# An antibody Fv against a HIT family protein

The starting design is an antibody Fv that has no well-defined position on its target, a HIT family protein from Paenibacillaceae. All structures and binding effects here are computed, not measured.

Target sequence: MNPNNCFYCTEEYKDYMKEVAILAHSRVYLNNEQEYPGRCYVVLDIHKTELFQLDDEKLAGYMKDVAKVAQAIQHVFSPDKINYAVYGDIDSHIHFHLVPKTRAGKMWGWPFELTGEEGKKKFLTEEQYQSIIDKLKAHL

Starting design: VH: QVQLVQSGAELKKPGSSVKVSCKASGYQFTVFSMNWVKQAPGQGLEWIGRIRPSDGSTHYNQDFKDKATLTVDKSTNTAYMELSSLRSEDTAVYYCARNLYRAFRDWGQGTLVTVSS VL: DIQMTQSPSTLSASVGDRVTITCKASENIHALLSWYQQKPGKAPKLLIYGANKLKTGVPSRFSGSGSGTDFTLTISSLQPDDFATYYCGQGFSYPRTFGQGTKVEVK

A model of the two together, with the target as the first chain:
Amino acid sequence: MNPNNCFYCTEEYKDYMKEVAILAHSRVYLNNEQEYPGRCYVVLDIHKTELFQLDDEKLAGYMKDVAKVAQAIQHVFSPDKINYAVYGDIDSHIHFHLVPKTRAGKMWGWPFELTGEEGKKKFLTEEQYQSIIDKLKAHL
Amino acid sequence: QVQLVQSGAELKKPGSSVKVSCKASGYQFTVFSMNWVKQAPGQGLEWIGRIRPSDGSTHYNQDFKDKATLTVDKSTNTAYMELSSLRSEDTAVYYCARNLYRAFRDWGQGTLVTVSS
Amino acid sequence: DIQMTQSPSTLSASVGDRVTITCKASENIHALLSWYQQKPGKAPKLLIYGANKLKTGVPSRFSGSGSGTDFTLTISSLQPDDFATYYCGQGFSYPRTFGQGTKVEVK
């Protein structure tokens, strides 16, 4: 995938997520769908499609960014567990899903599942999104 | 339950402009991009552009960048498309459509714009 | 721009027939292909997204397959409600583009 067609480089992603912060090696976004409250993306700041393409400094710095975001999510949402996933089959630009889960919540014990159907209860108001963004930023 | 309700048919003279509305209900208007699609009589579908209601940003098909202007009114959950300098080839049904998962899930009923002298 | 080419342009079929419509993209679009149904005077209606995922409420006789550049919509047993025009559309890149359409009409 080249940068001219990349979901993250051409800003198409902004239809699906909201900017939270810019970190040393990444950009942090809050997912529009909040079935898992606090679900975020940590998107690598450069167009690379495999982790092994990063030199040691970039790779370590990117993983430190991922850990910072996970800690911010822990502070704001107090999940029972955070799941970390990288899926690059279609949108190969390196990005992590950070998925906060609760023991009584969806898919406990199993990988989280993306659905093609919207759940209206899983979308928030603009005021609610901004409140979450502000809280997360305070811990980054 | 998602509904996109468009304004009524328009009969316009060449050289004039028209503004088509698309009022959204049943979902969080600012969460999803709104797209516009042209269908000339007896023809297929042609994407005009999209607008992101949260910040008003647009992306146009190059073929329409000098023809169409997309705007939104977040207070009324309404998207607008203005077509300028109308010509006979602008005669078409125009649809608004909500993007979800990189597909057009919900469509308005269409607005016929007829341009004739 | 990614060109989408459908085949055939028109298809005559009878109720009960297995109907197959193909869509070819000029570039790799992975699985980001959708199928739409349109009846005269009506808006298009999404049937399938992500190449093979059925939208909720669409009958199971509709199925999609393919990835990359070659895609297929199949109606396993055509019903009277299925006589319509079908469009494919790609969601991989801007501008969004559609196939020219396939009209499925009564034989």

Antibody residues are marked VH or VL and numbered sequentially along each chain; unmarked residues belong to the target. Each variant is compared with the parent sequence, the best design so far.

## 1. VH position 33

The first mutation puts alanine in place of VH Ser33, in CDR-H1, whose starting contacts are unknown. Computed binding goes up sharply, and this becomes the parent sequence. The alanine rests against Asp15, although so small a contact hardly explains the gain.

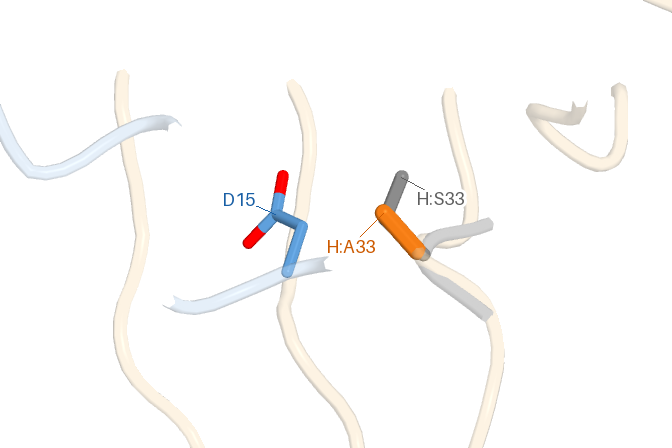
Alanine (orange) in place of VH Ser33 (gray), with the target's Asp15 (blue). In every panel, a dashed line is a polar contact in that particular model; only those that persist from model to model count as bonds in the text.

## 2. VH position 101

This variant has glutamate in place of VH Tyr101, a CDR-H3 residue lying against Lys121. The modelled interface improves, and the mutation is kept. Glutamate preserves the contact and adds a salt bridge to the lysine, which probably outweighs VL Phe92 losing touch with Met1.

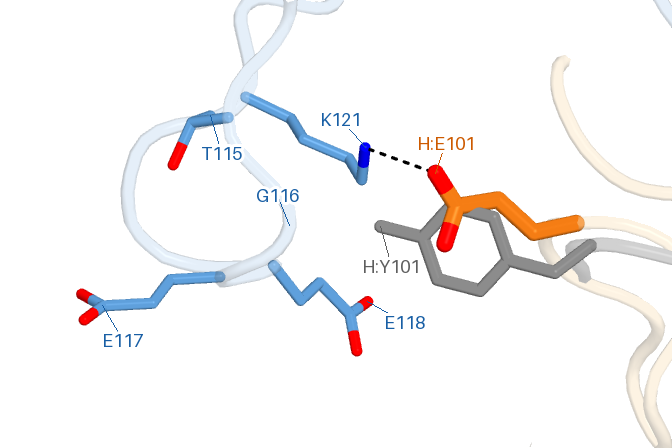
Glutamate in place of VH Tyr101, near Glu117, Glu118 and Lys121.

## 3. VH 100 and 102, VL 32 and 96

Isoleucine goes in place of both VH Leu100, which touches Glu118, and VL Leu32, which grazes Ile90. Phenylalanine replaces VH Arg102, which contacts Phe7 and pairs with Asp91, and histidine replaces VL Arg96, the salt-bridge partner of Glu12.

The combination is strongly disfavored by the calculation. No reliable binding mode emerges. Removing arginines from acidic partners is a plausible cause, but the mutations cannot be judged separately.

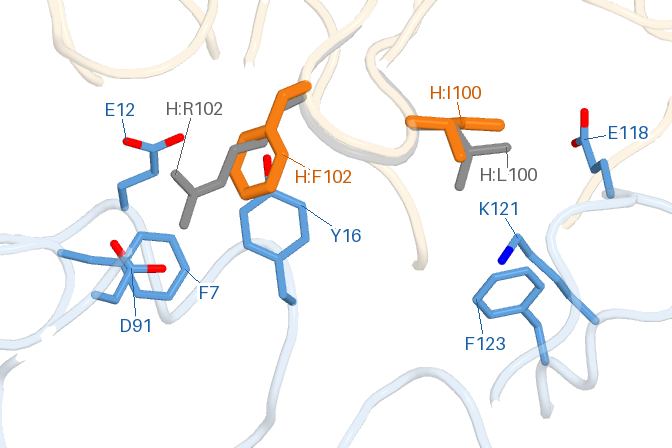
Phenylalanine at VH 102 and isoleucine at VH 100, overlaid on the parent's pose near Phe7, Asp91 and Glu118.

## 4. VH 28 and VL 30

Here isoleucine stands in place of VH Gln28, which touches Leu124, and asparagine in place of VL His30, which touches Ile90. The pair is predicted to stabilize the complex, and both carry forward.

Isoleucine reaches Phe123 as well as Leu124, a natural match for a hydrophobic side chain. Asparagine stays against Ile90 and hydrogen-bonds to its backbone. Either could account for the gain, which comes despite looser contact between VH Glu101 and Lys121.

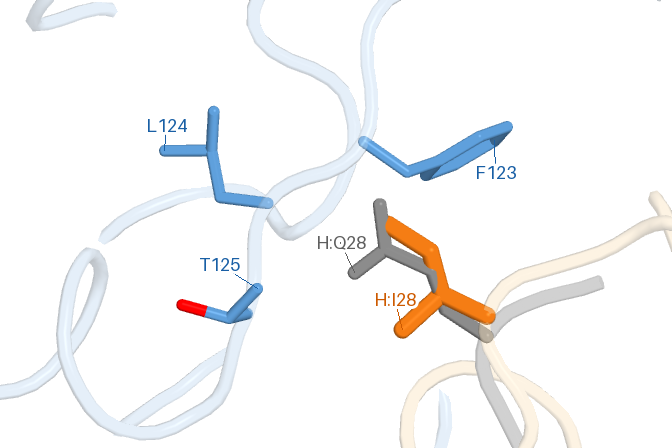
Isoleucine in place of VH Gln28, beside Phe123, Leu124 and Thr125.

## 5. VH 102 and VL 30

Alanine is tried in place of VH Arg102, which now touches Tyr16 as well as Phe7 and Asp91. Glutamine replaces VL Asn30, the partner of the Ile90 backbone. Computed binding goes down steeply, and the Fv cannot be placed with confidence. Alanine lacks arginine's reach and charge, while glutamine may be too long for the hydrogen bond; either could contribute.

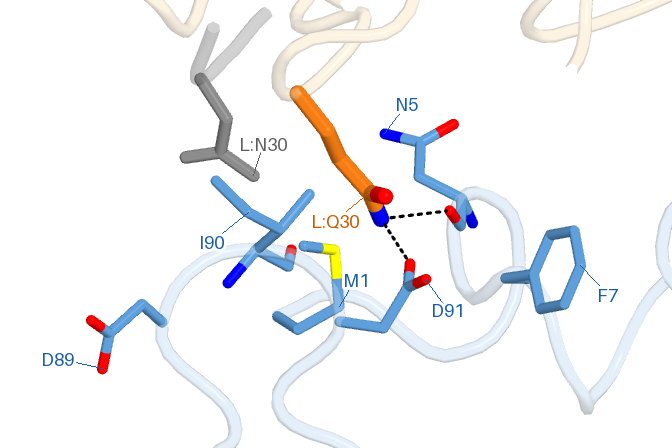
Glutamine in place of VL Asn30, near Asp89, Ile90 and Asp91.

## 6. VL position 94

Leucine goes in place of VL Tyr94, a CDR-L3 residue that leans on Glu12 and hydrogen-bonds to Asp15. Computed binding is essentially unchanged, so the parent sequence stays. Leucine retains only the Glu12 contact, suggesting that the hydrogen bond adds little.

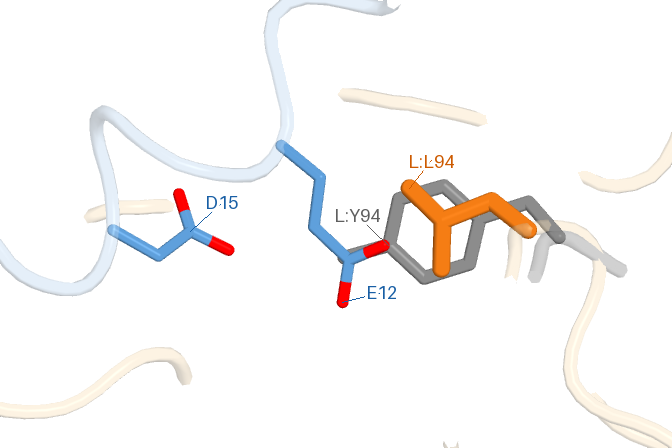
Leucine in place of VL Tyr94, with Glu12 and Asp15.

## 7. VH position 98

This variant carries asparagine in place of VH Arg98, which forms a salt bridge with Glu118. The modelled interface deteriorates. Short and neutral, asparagine finds no lasting partner. VH Val31 shifts from Asn32 to Tyr129, and VH Leu100 and VH Glu101 settle against Lys121, apparently without making up for the charge pair.

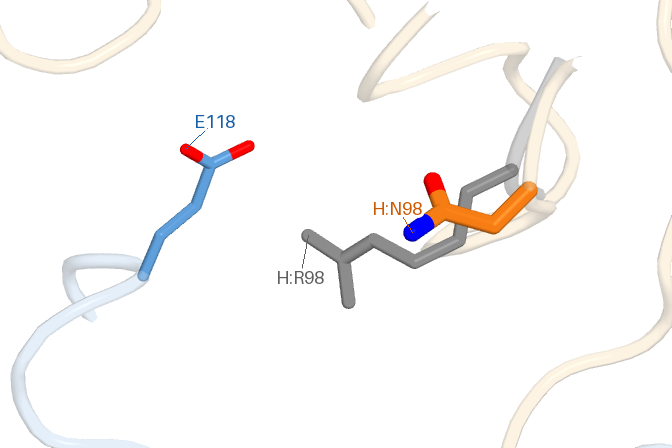
Asparagine in place of VH Arg98, with Glu118.

## 8. VH positions 32 and 100

Isoleucine is introduced in place of VH Phe32, which rests on Phe123, and asparagine in place of VH Leu100, which rests on Glu118. Together they are predicted to destabilize the complex.

Isoleucine still meets Phe123, asparagine hydrogen-bonds to Glu118, and VH Val31 again trades Asn32 for Tyr129. The new bond may not repay the lost hydrophobic surface, since polar groups must shed water to pair up.

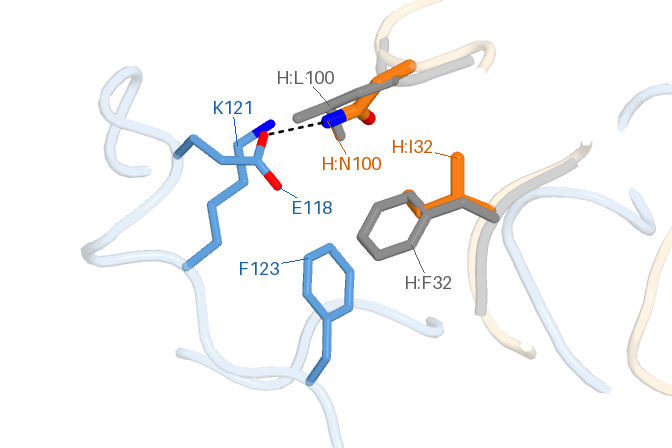
Asparagine at VH 100 and isoleucine at VH 32, near Glu118, Lys121 and Phe123.

## 9. VH 28, 99 and 102, VL 94

Aspartate goes in place of VH Ile28, beside Phe123 and Leu124, and leucine in place of VH Asn99, which hydrogen-bonds to Tyr16. Phenylalanine replaces VH Arg102, the partner of Asp91, and arginine replaces VL Tyr94, next to Glu12 and Asp15.

The calculation heavily disfavors this variant, which has no settled orientation. Placing charge against a hydrophobic patch while removing polar partners elsewhere offers several possible causes.

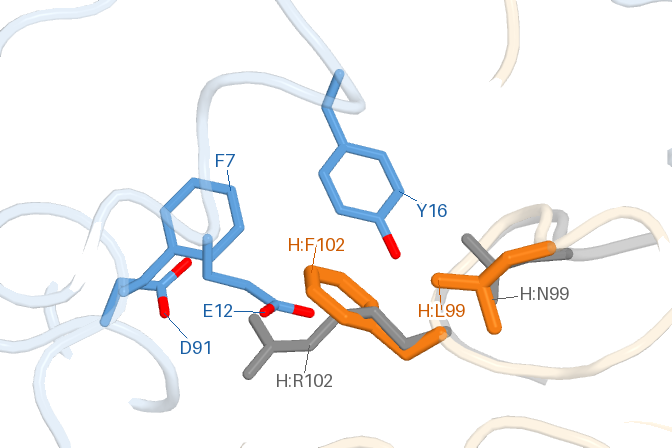
Phenylalanine at VH 102 and leucine at VH 99, near Phe7, Tyr16 and Asp91.

## 10. VH 32 and VL 93

Tyrosine stands in place of VH Phe32, against Phe123, and alanine in place of VL Ser93, which brushes Glu12. Computed binding goes down. Tyrosine keeps the Phe123 contact and alanine skims Asn5, but VH Ile28 pulls away from Leu124, VH Val31 from Asn32, and VH Arg50 loosens against Asp15. The added hydroxyl may disturb CDR-H1, though the alanine could share responsibility.

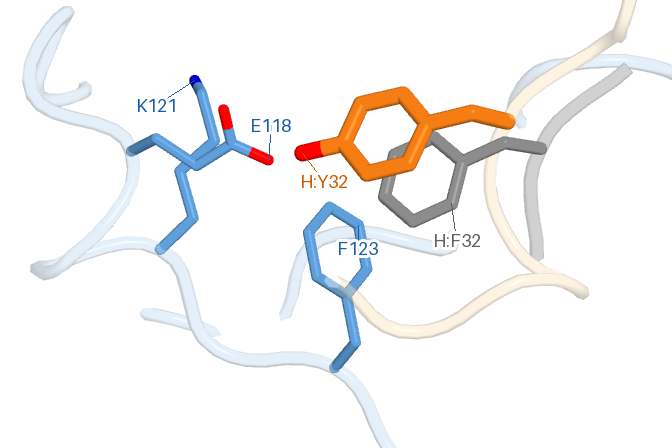
Tyrosine in place of VH Phe32, near Glu118, Lys121 and Phe123.

## 11. VH 100 and 104, VL 31 and 94

Phenylalanine goes in place of VH Leu100, against Glu118, and glycine in place of VH Phe104, which has no persistent target contact. Isoleucine replaces VL Ala31, at the edge of Ile90, and leucine again replaces VL Tyr94, beside Glu12 and Asp15. The set is favored by the calculation and becomes the parent sequence.

The phenylalanine spans Glu118, Lys121 and Phe123, and the isoleucine sits firmly on Ile90. Glycine makes no steady contact, while leucine holds only Glu12. VH Arg105 gains a salt bridge to Glu118, and VL Asn30 moves its backbone hydrogen bond to Asp89. Fuller packing probably helps, but no single mutation can be credited.

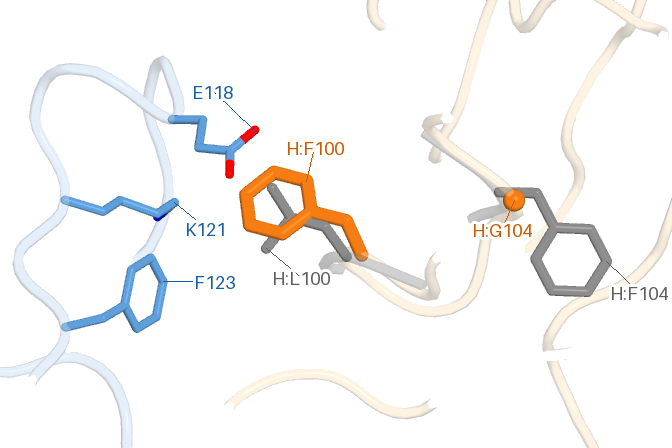
Phenylalanine at VH 100 and glycine at VH 104, near Glu118, Lys121 and Phe123.

## 12. VH position 32

Leucine alone is tried in place of VH Phe32, the neighbor of Phe123. The mutation is predicted to destabilize the complex. Leucine scarcely reaches the target's ring, suggesting that hydrophobicity is insufficient without phenylalanine's size and flat shape.

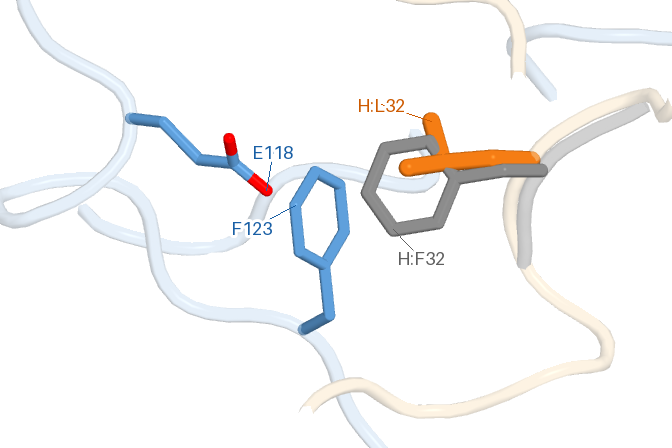
Leucine in place of VH Phe32, with Glu118 and Phe123.

## 13. VH position 52

This variant has asparagine in place of VH Arg52, a CDR-H2 residue that lies along Lys14 and forms a salt bridge with Asp15. Computed binding goes down. Asparagine hydrogen-bonds to Asp15 and the Lys14 backbone, but these neutral bonds seem a poor substitute for a long, charged side chain.

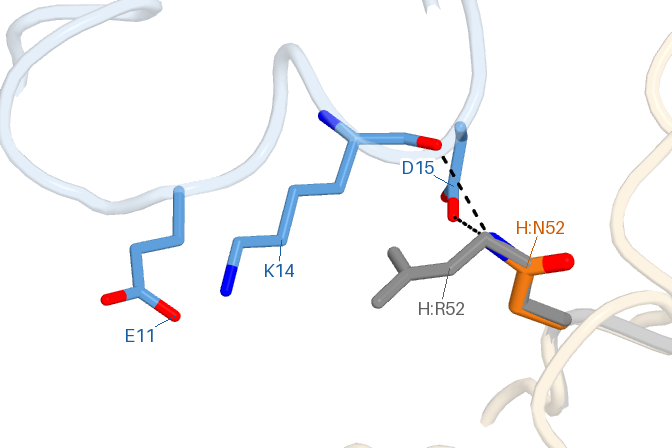
Asparagine in place of VH Arg52, near Glu11, Lys14 and Asp15.

## 14. VH 33 and VL 94

Serine returns in place of VH Ala33, now lightly touching Asp15, with threonine in place of VL Leu94, against Glu12. The modelled interface deteriorates. Serine hydrogen-bonds to Asp15, but VH Arg50 loosens there, threonine only grazes Glu12, and VH Val31 loses its hydrogen bond to Asn32. Serine may interfere with the packing around Asp15, consistent with variant 1, although threonine could also matter.

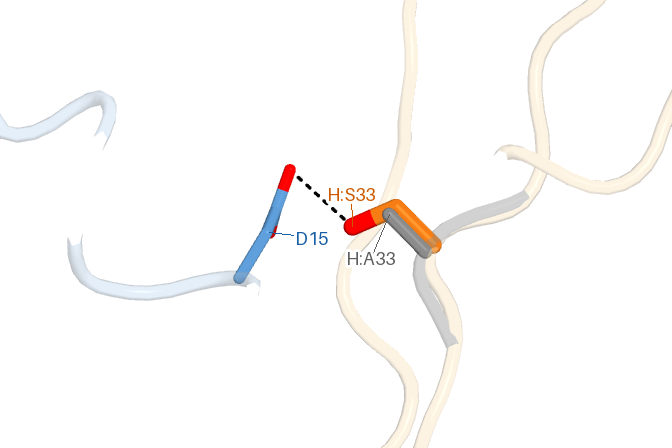
Serine in place of VH Ala33, with Asp15.

## 15. VH position 102

Isoleucine alone goes in place of VH Arg102, which contacts Phe7 and pairs with Asp91. Computed binding goes down sharply. Isoleucine merely brushes Tyr16. The VH Glu101 backbone gains a hydrogen bond to Tyr16, but the links from VH Arg105 to Glu118 and from the VH Val31 backbone to Asn32 break. The arginine appears to anchor the interface, which may also explain variants 3, 5 and 9.

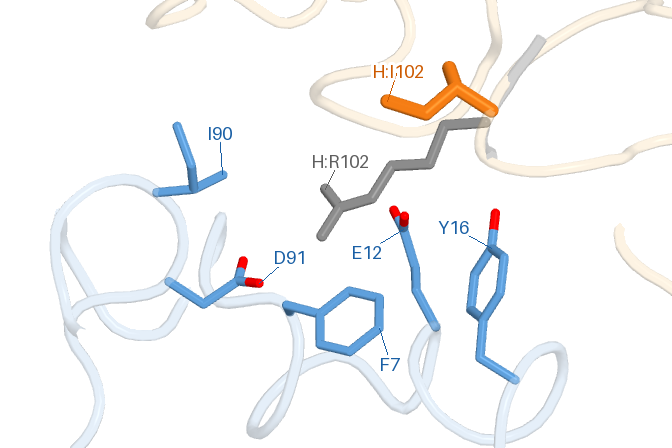
Isoleucine in place of VH Arg102, near Phe7, Tyr16 and Asp91.

## What this target wants from a binder

Variant 11 is the best design overall, with a confidently modelled interface and far stronger predicted binding than the start.

Final design: VH: QVQLVQSGAELKKPGSSVKVSCKASGYIFTVFAMNWVKQAPGQGLEWIGRIRPSDGSTHYNQDFKDKATLTVDKSTNTAYMELSSLRSEDTAVYYCARNFERAGRDWGQGTLVTVSS VL: DIQMTQSPSTLSASVGDRVTITCKASENINILLSWYQQKPGKAPKLLIYGANKLKTGVPSRFSGSGSGTDFTLTISSLQPDDFATYYCGQGFSLPRTFGQGTKVEVK

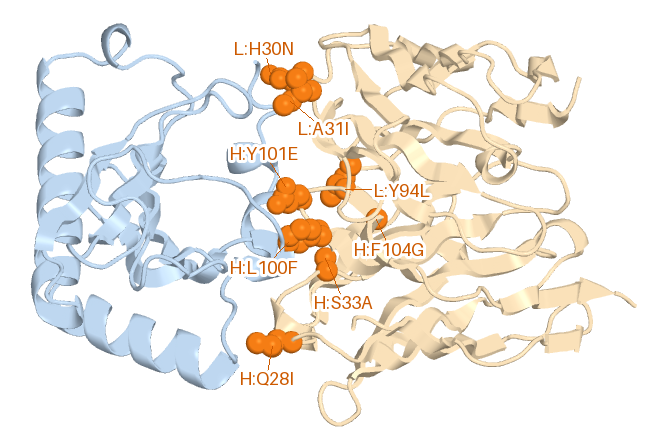
The final complex, with the target pale blue, the binder pale orange and side chains that differ from the start as orange spheres.

The predictions favor long, charged side chains facing opposite charges: above all arginine at VH 102 for Asp91, then arginines at VH 98 for Glu118 and VH 52 for Asp15, and glutamate at VH 101 for Lys121. VH Arg50, VH Arg105 and VL Arg96 add salt bridges to Asp15, Glu118 and Glu12, though none was tested alone.

Around Phe123, the calculation prefers phenylalanine at VH 32 and, in combination with other mutations, phenylalanine at VH 100 and isoleucine at VH 28. Favored combinations also place asparagine at VL 30 and isoleucine at VL 31 against the Ile90 loop. Alanine suits VH 33, while VL 94 accepts tyrosine or leucine.

The predictions argue against replacing the arginines at VH 52, 98 or 102 with neutral residues, shrinking VH Phe32, or giving up packing or a salt bridge just to gain a hydrogen bond.